# A minibinder against a DUF4864 protein

The target was a DUF4864 domain-containing protein from Granulosicoccus antarcticus, possibly a single domain of it.

Target sequence: MANSTQLWLAIPTITGLARFLLKTATGNTLALLIVLASTMAYSQTSLASSRIIEPNENFTPQQVVQIVVDSLKHNDADNDAGIATVFRFASPANKISTGPLNRFRAMIKKGFPDMLNHSNARYEAMKVSGNTAIQAVWLMTHSGKEIGYAFQLSKQSGGQNANMWLTDRVIPLGIGKESGLRI

The site comprised helical residues F87, P92, A93, K95, I96, S97, L101, N102 and R103, loop residues G99 and P100, and a separate loop from S157 to N161.

Starting binder, 71 residues: MNLEEKIKKAEEILEEALKFFHPDSPENEEDIEERKKAFIDYFESKVPNDPEERKIFFKKLDKFFEKLKKK

Computed backbone of the complex, before any changes:
């Protein structure tokens, strides 16, 4: 069991690579389906739009999700600075699946346009377990539809990002209720 | 595991990674370099501490990305 060092030798099919990534990011073989949003967990002054926000160890996992979601909300389609911020907060595991940045931009714009420029976000309580976290966030589209996404994060154990919480994947949860969303 | 087996396994890993990271469109050298850095960052803490295995893996990883730049 402790001899996993000898098991890294194979990067087999896409499935096998996804399994390998699973061991490091709470094990999601479908990481390729991840559309990761970042918001500005802005605290919600307008400062985020005026400077580049970098990951660092002082951000809580809740703050990372807020930064990611707010960045998507305020993305300017001409330069995609919000999407770039999202990618900056993506873990190495996420980046090897969704990168480089230009590919990540296309994936979000083609596959998950409803994350961009959403009108509001509703956050469920985050569940934190050791070095992993998951939080459901419900994004309100301008049509009044609410779409849910589960954000999975991990605290990095080493490398240049040691001790930082970064986003490993986002899992679409589907369309929520419309009641109350039109208010 | 002997050296030949280590080399064969590293080659299989990289071949499958190529299938996994098949781009939707041609990538320029800057994008390929960014992808290489992300791959290095991910595997740096995951590859075994054995110096020979590390050398083989990262050498093959480098060759994999250099090949992508030539396309």
């Amino acid at each position: 069991m402790a001899n996993s060092t000898q098991l890294w030798l194979a990067i087999p099919t896409i499935t096998g690579l996804a399994r390998f990534l699973l061991k490091t990011a709470t094990g999601n073989t479908l990481a390729l389906l991840i559309v990761l949003a970042s918001t500005m967990a802005y605290s919600q002054t307008s400062l985020a739009s005026s400077r580049i926000i970098e990951p660092n160890e002082n951000f809580t996992p809740q703050q990372v999700v807020q930064i990611v979601v707010d960045s998507l909300k305020h993305n300017d389609a001409d330069n995609d600075a919000g999407i770039a911020t999202v990618f900056r907060f993506a873990s190495p595991a996420n980046k090897i699946s969704t990168g480089p940045l230009n590919r990540f931009r296309a994936m979000i714009k083609k596959g998950f346009p409803d994350m961009l420029n959403h009108s509001n976000a509703r956050y469920e309580a985050m569940k934190v377990s050791g070095n992993t976290a998951i939080q459901a966030v419900w994004l309100m589209t301008h049509s009044g539809k609410e779409i849910g996404y589960a954000f999975q994060l991990s605290k990095q154990s080493g490398g240049q990002n040691a001790n930082m919480w970064l986003t490993d994947r986002v899992i679409p949860l589907g369309i929520g209720k419309e009641s109350g969303l039109r208010i | 595991m002997n050296l030949e087996e280590k080399i064969k396994k590293a080659e299989e890993i990289l071949e499958e990674a190529l299938k996994f990271f098949h781009p939707d469109s041609p990538e320029n050298e800057e994008d390929i370099e960014e992808r290489k850095k992300a791959f290095i960052d991910y595997f740096e803490s995951k590859v075994p501490n054995d110096p020979e295995e590390r050398k083989i893996f990262f050498k093959k990883l480098d060759k994999f990305f250099e090949k992508l730049k030539k396309k």

All structures and effects on binding described here were computed, and none was measured at the bench. Each design was built on and compared with the best so far, called the reference. Mutations always refer to the binder.

## The binder's first two helices

The first design combined E to N at position 16, in helix 1, with Y to L at position 42, in helix 2, and predicted affinity was lower. Neither it nor the starting binder could be placed reliably on the target, so no contacts explained the drop.

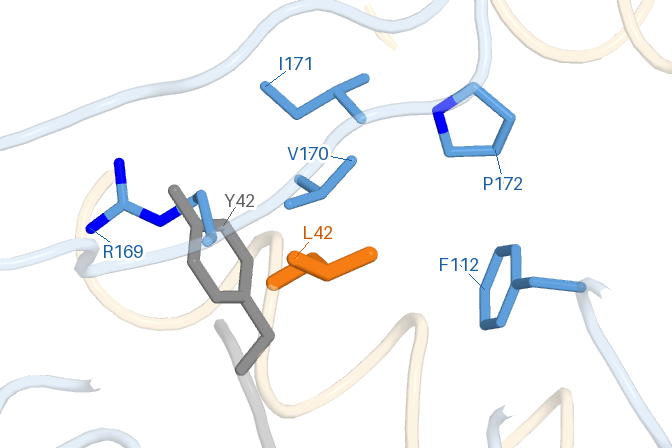
Y to L at 42, overlaid near target R169 and I171, with the old side chain gray, the new orange and target residues blue. The close-ups each come from a single predicted structure, whose polar contacts are dashed; the text counts only contacts that most of the models share.

Changing E to D at position 12 and D to T at position 41 was computed to be unfavorable. One acid was shortened and another removed, with the placement still uncertain.

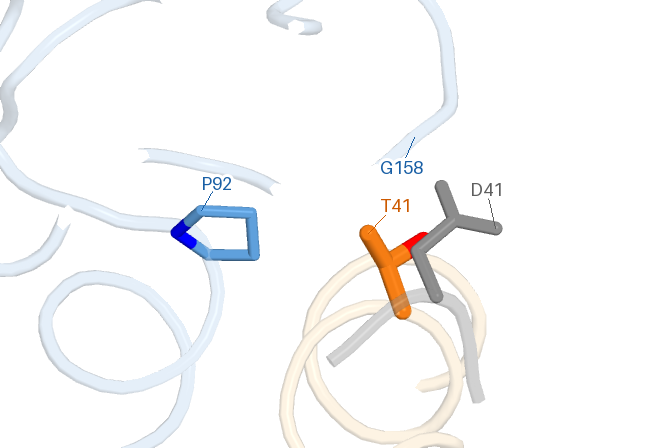
D to T at 41, overlaid near target P92 and G158.

R to K at position 35, in helix 2, was expected to reduce affinity. Lysine kept the charge but offered fewer hydrogen-bond donors, and the binding mode remained unresolved.

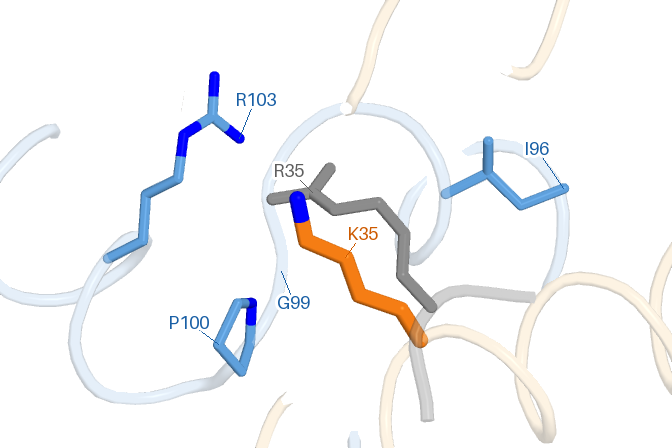
R to K at 35, with target I96, G99, P100 and R103.

Pairing R to K at position 35 with F to L at position 39 was predicted to be deleterious. This also cost helix 2 an aromatic ring, and there was again no dependable complex to interpret.

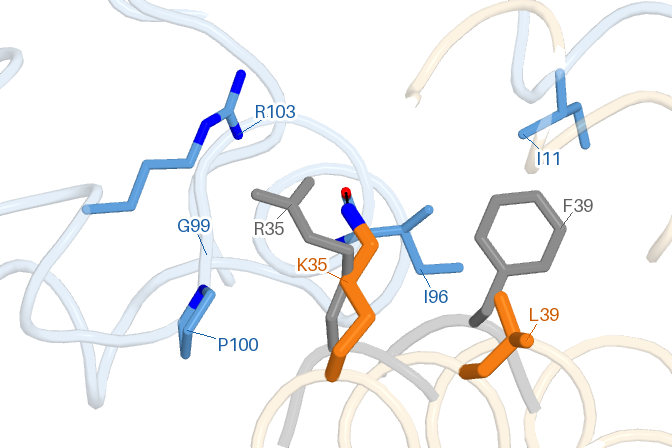
R to K at 35 and F to L at 39, with target I96, G99 and P100.

With A to Y at position 38, predicted affinity fell. The added bulk on helix 2 brought no defined docking.

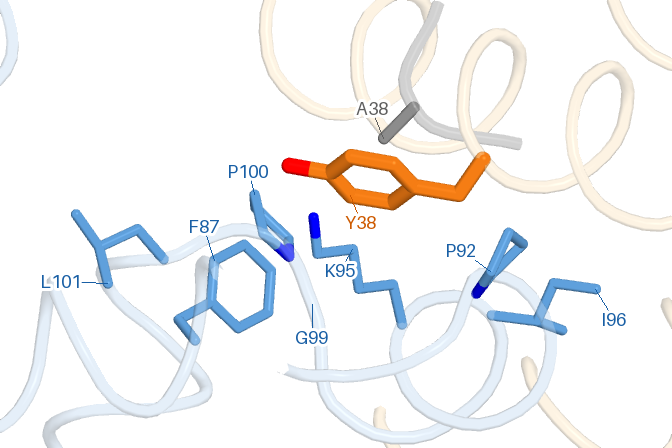
A to Y at 38, overlaid near target F87, K95 and I96.

L to K at position 14 together with F to Y at position 43 was computed to be unfavorable. Both made hydrophobic positions more polar, possibly at some cost to the fold, but the pose was too uncertain to say.

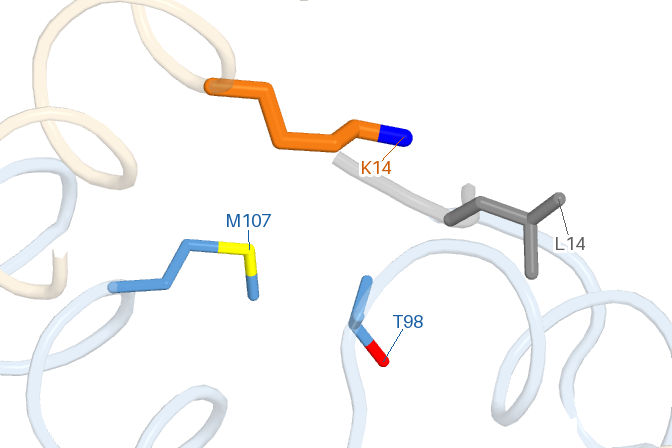
L to K at 14, overlaid near target T98 and M107.

## The connecting loop and the face toward target P100

F to K at position 20, in the loop after helix 1, was predicted to be strongly beneficial, and this design became the reference. The binder now docked in a defined way, with helix 2 along target P92 to L101. K20 itself made no consistent contact, so the gain was probably indirect: a flexible, charged side chain may have suited a spot where a hydrophobic ring favored competing arrangements.

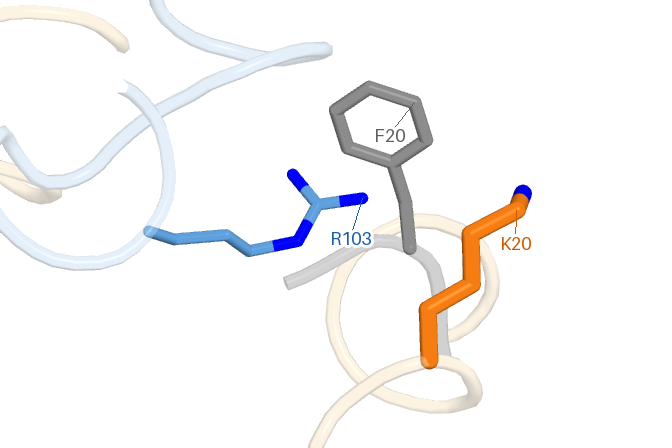
F to K at 20, overlaid near target R103.

A to S at position 17, with E to R at position 27, was expected to reduce affinity. Serine only grazed target I96, as alanine had. In the loop, E27 had rested against target P100, whereas arginine found no stable partner, and the binder shifted. That lost packing might have mattered, though the mutations were not tested separately.

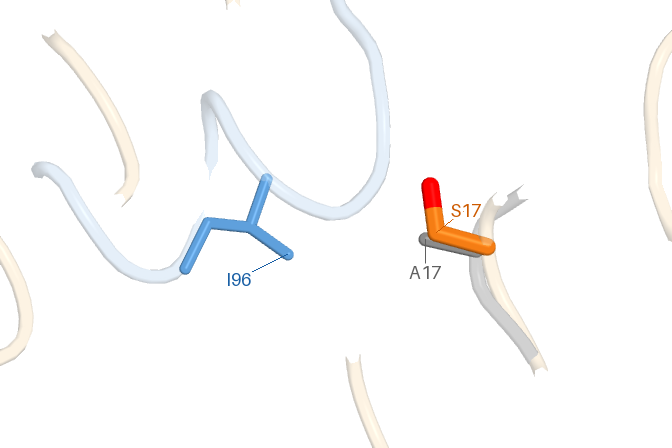
A to S at 17, with target I96.

For E to Y at position 34, predicted affinity was lower. The glutamate had packed against target P100 and L101 and hydrogen-bonded to the L101 backbone. Tyrosine bonded to the K95 backbone instead and lay against G99 and P100. As the binder moved, its F21 and A38 reached target I96, but E27 and D31 left P100, and R35 lost its bond to the G99 backbone. The glutamate, a natural acceptor for a backbone amide, apparently held helix 2 in a better register.

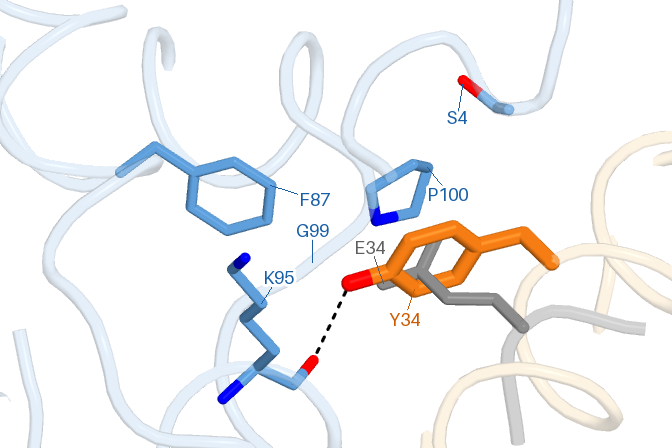
E to Y at 34, overlaid near target K95, G99 and P100.

Combining K to I at position 20 with D to E at position 31 was computed to be highly unfavorable. D31 had packed against target P100, but now the whole placement became unreliable. The return of a hydrophobic residue at 20 was a plausible cause, given the earlier behavior of phenylalanine.

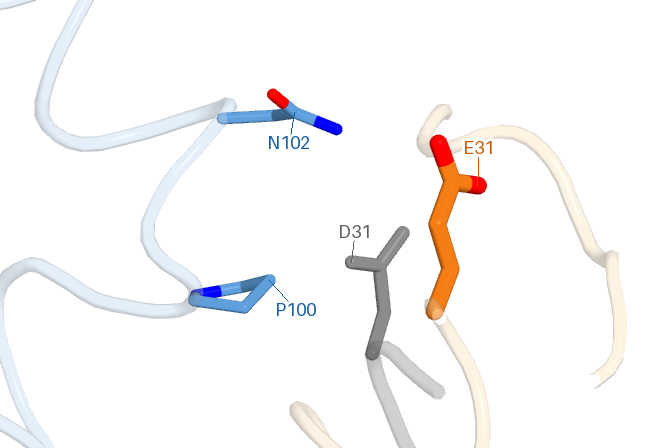
D to E at 31, overlaid near target P100 and N102.

## Helix 2 and the surface around target I96

R to K at position 35 plus Y to V at position 42 lowered predicted affinity sharply. R35 had bonded to the target's G99 backbone and packed on P100, while Y42 had covered P92, A93 and I96. The mutant had no well-defined pose. Valine was probably too small to span that nonpolar patch, although lysine had also fared poorly on its own in the starting binder.

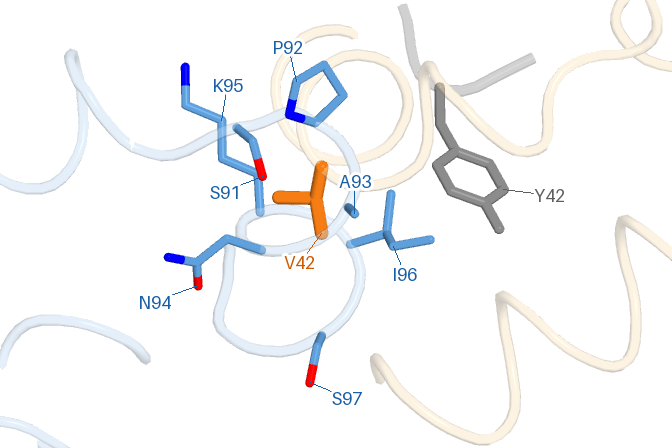
Y to V at 42, overlaid near target P92, A93 and I96.

R to M at position 35 with Y to F at position 42 was expected to enhance affinity, and both were carried forward. Methionine gave up the hydrogen bond to target G99 but lay across I96, G99 and P100. Phenylalanine retained the tyrosine's contacts with P92, A93 and I96, suggesting that the hydroxyl was dispensable. Both suited a largely nonpolar surface, and neither could be credited alone. The binder shifted and E27 left P100, so that contact was evidently not essential.

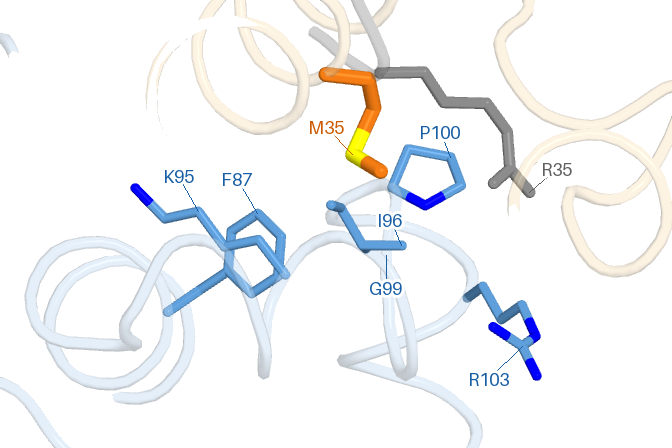
R to M at 35, with target I96, G99 and P100.

The design with K to R at position 37 and A to Q at position 38 was predicted to be deleterious. Arginine lost the lysine's marginal contact with target Q160, and glutamine packed against K95 as alanine had. In the shifted pose, binder F21 gained packing on target I96 and S97 and a backbone hydrogen bond to R103, while M35 lost G99. Since tyrosine at 38 had also lowered predicted affinity, a small residue may fit best there.

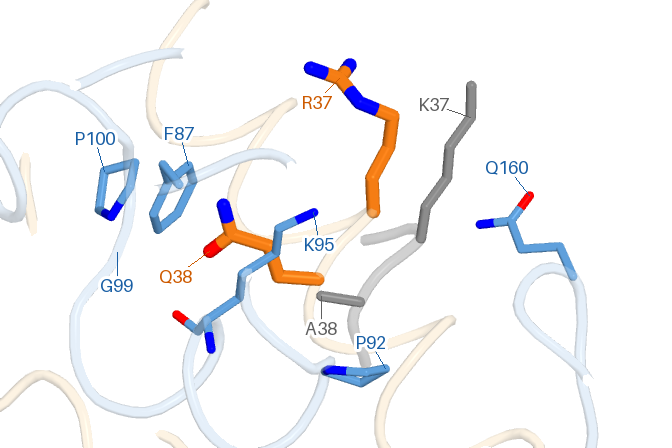
K to R at 37 and A to Q at 38, with target K95 and Q160.

## The rim and the supporting scaffold

A to G at position 17 with D to E at position 31 gave higher predicted affinity and became the reference. Glycine, like alanine, only brushed target I96. The longer acid at 31 kept its packing on P100 and added a hydrogen bond to N102. With a shift in pose, binder H22 packed against target R103, S25 bonded to the G99 backbone, and S45 bonded to S157. The glutamate's reach was an attractive explanation, but glycine could also have let the binder settle. This result also pointed to I20 as the likelier culprit in the earlier design containing E31.

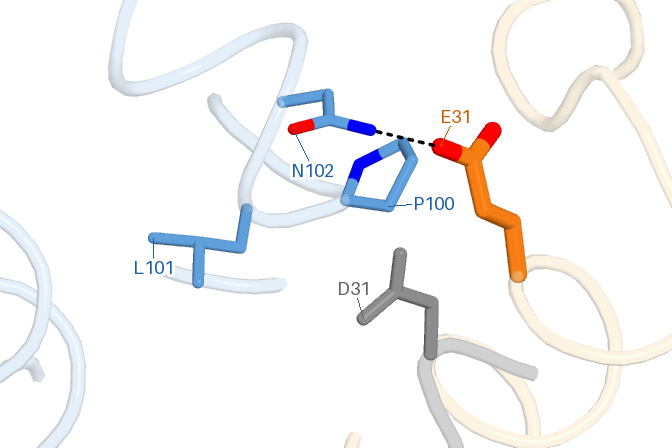
D to E at 31, with target P100, L101 and N102.

V to P at position 47 and K to Q at position 71 were together expected to reduce affinity greatly. Neither original residue, one in the loop after helix 2 and one at the C terminus, had a persistent target contact, yet the docking became uncertain. Proline's constrained backbone may have distorted the loop.

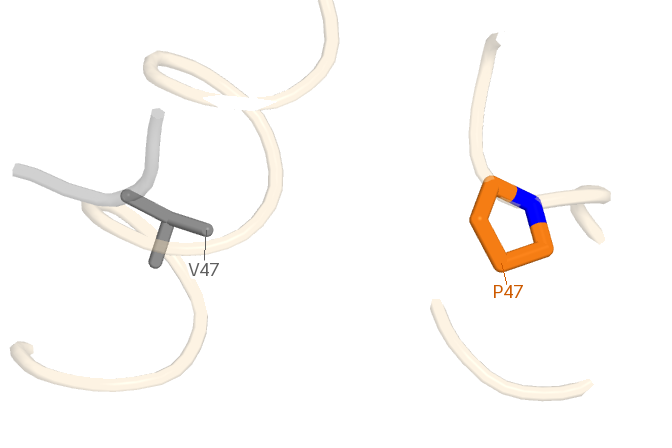
V to P at 47, overlaid on the reference pose, with no target residue close enough to draw.

L to H at position 14 was computed to be strongly unfavorable. Neither side chain engaged the target steadily, but the binder adopted a different pose. The leucine probably supported the helical core, consistent with the earlier result for a design with lysine there.

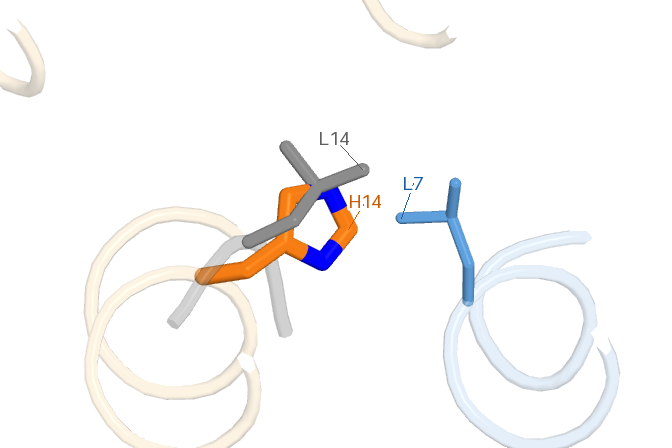
L to H at 14, overlaid near target L7.

## What the target wants

The best design carried G17, K20, E31, M35 and F42. Its predicted affinity was far higher than that of the starting binder, and its interface was modelled with confidence.

Final sequence: MNLEEKIKKAEEILEEGLKKFHPDSPENEEEIEEMKKAFIDFFESKVPNDPEERKIFFKKLDKFFEKLKKK

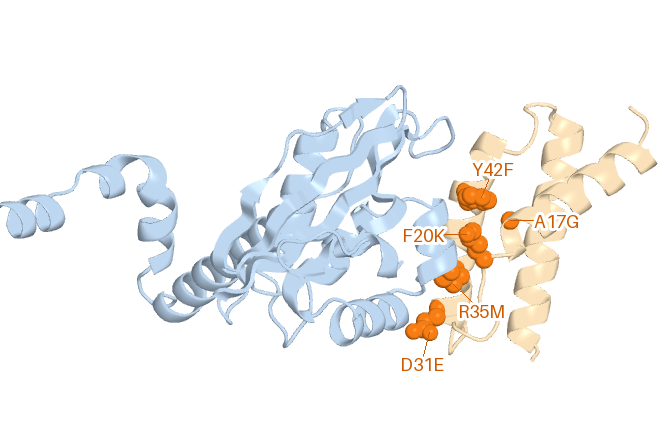
The final complex, with the target pale blue, the binder pale orange and side chains that differ from the start as orange spheres.

The predictions favored a nonpolar center on binder helix 2: methionine at 35 across target I96, G99 and P100, phenylalanine at 39 on I96, an aromatic ring at 42 over P92, A93 and I96, and a small alanine at 38 against K95. Beside these, glutamates at 31 and 34 packed on target P100 and hydrogen-bonded to N102 and the L101 backbone, respectively.

Polar residues lined the edges. In the binder's loop, K20 ultimately packed on target S97, H22 bonded to R103, and S25 bonded to the G99 backbone. At the other end, binder D41 lay on target P92, while E44 and S45 met the S157 to G159 loop.

The predictions argued against hydrophobic residues at 20, tyrosine at 34, lysine at 35, bulk at 38 and polar replacements for L14. Valine at 42 and proline at 47 were also suspect, although each was tested only alongside another mutation.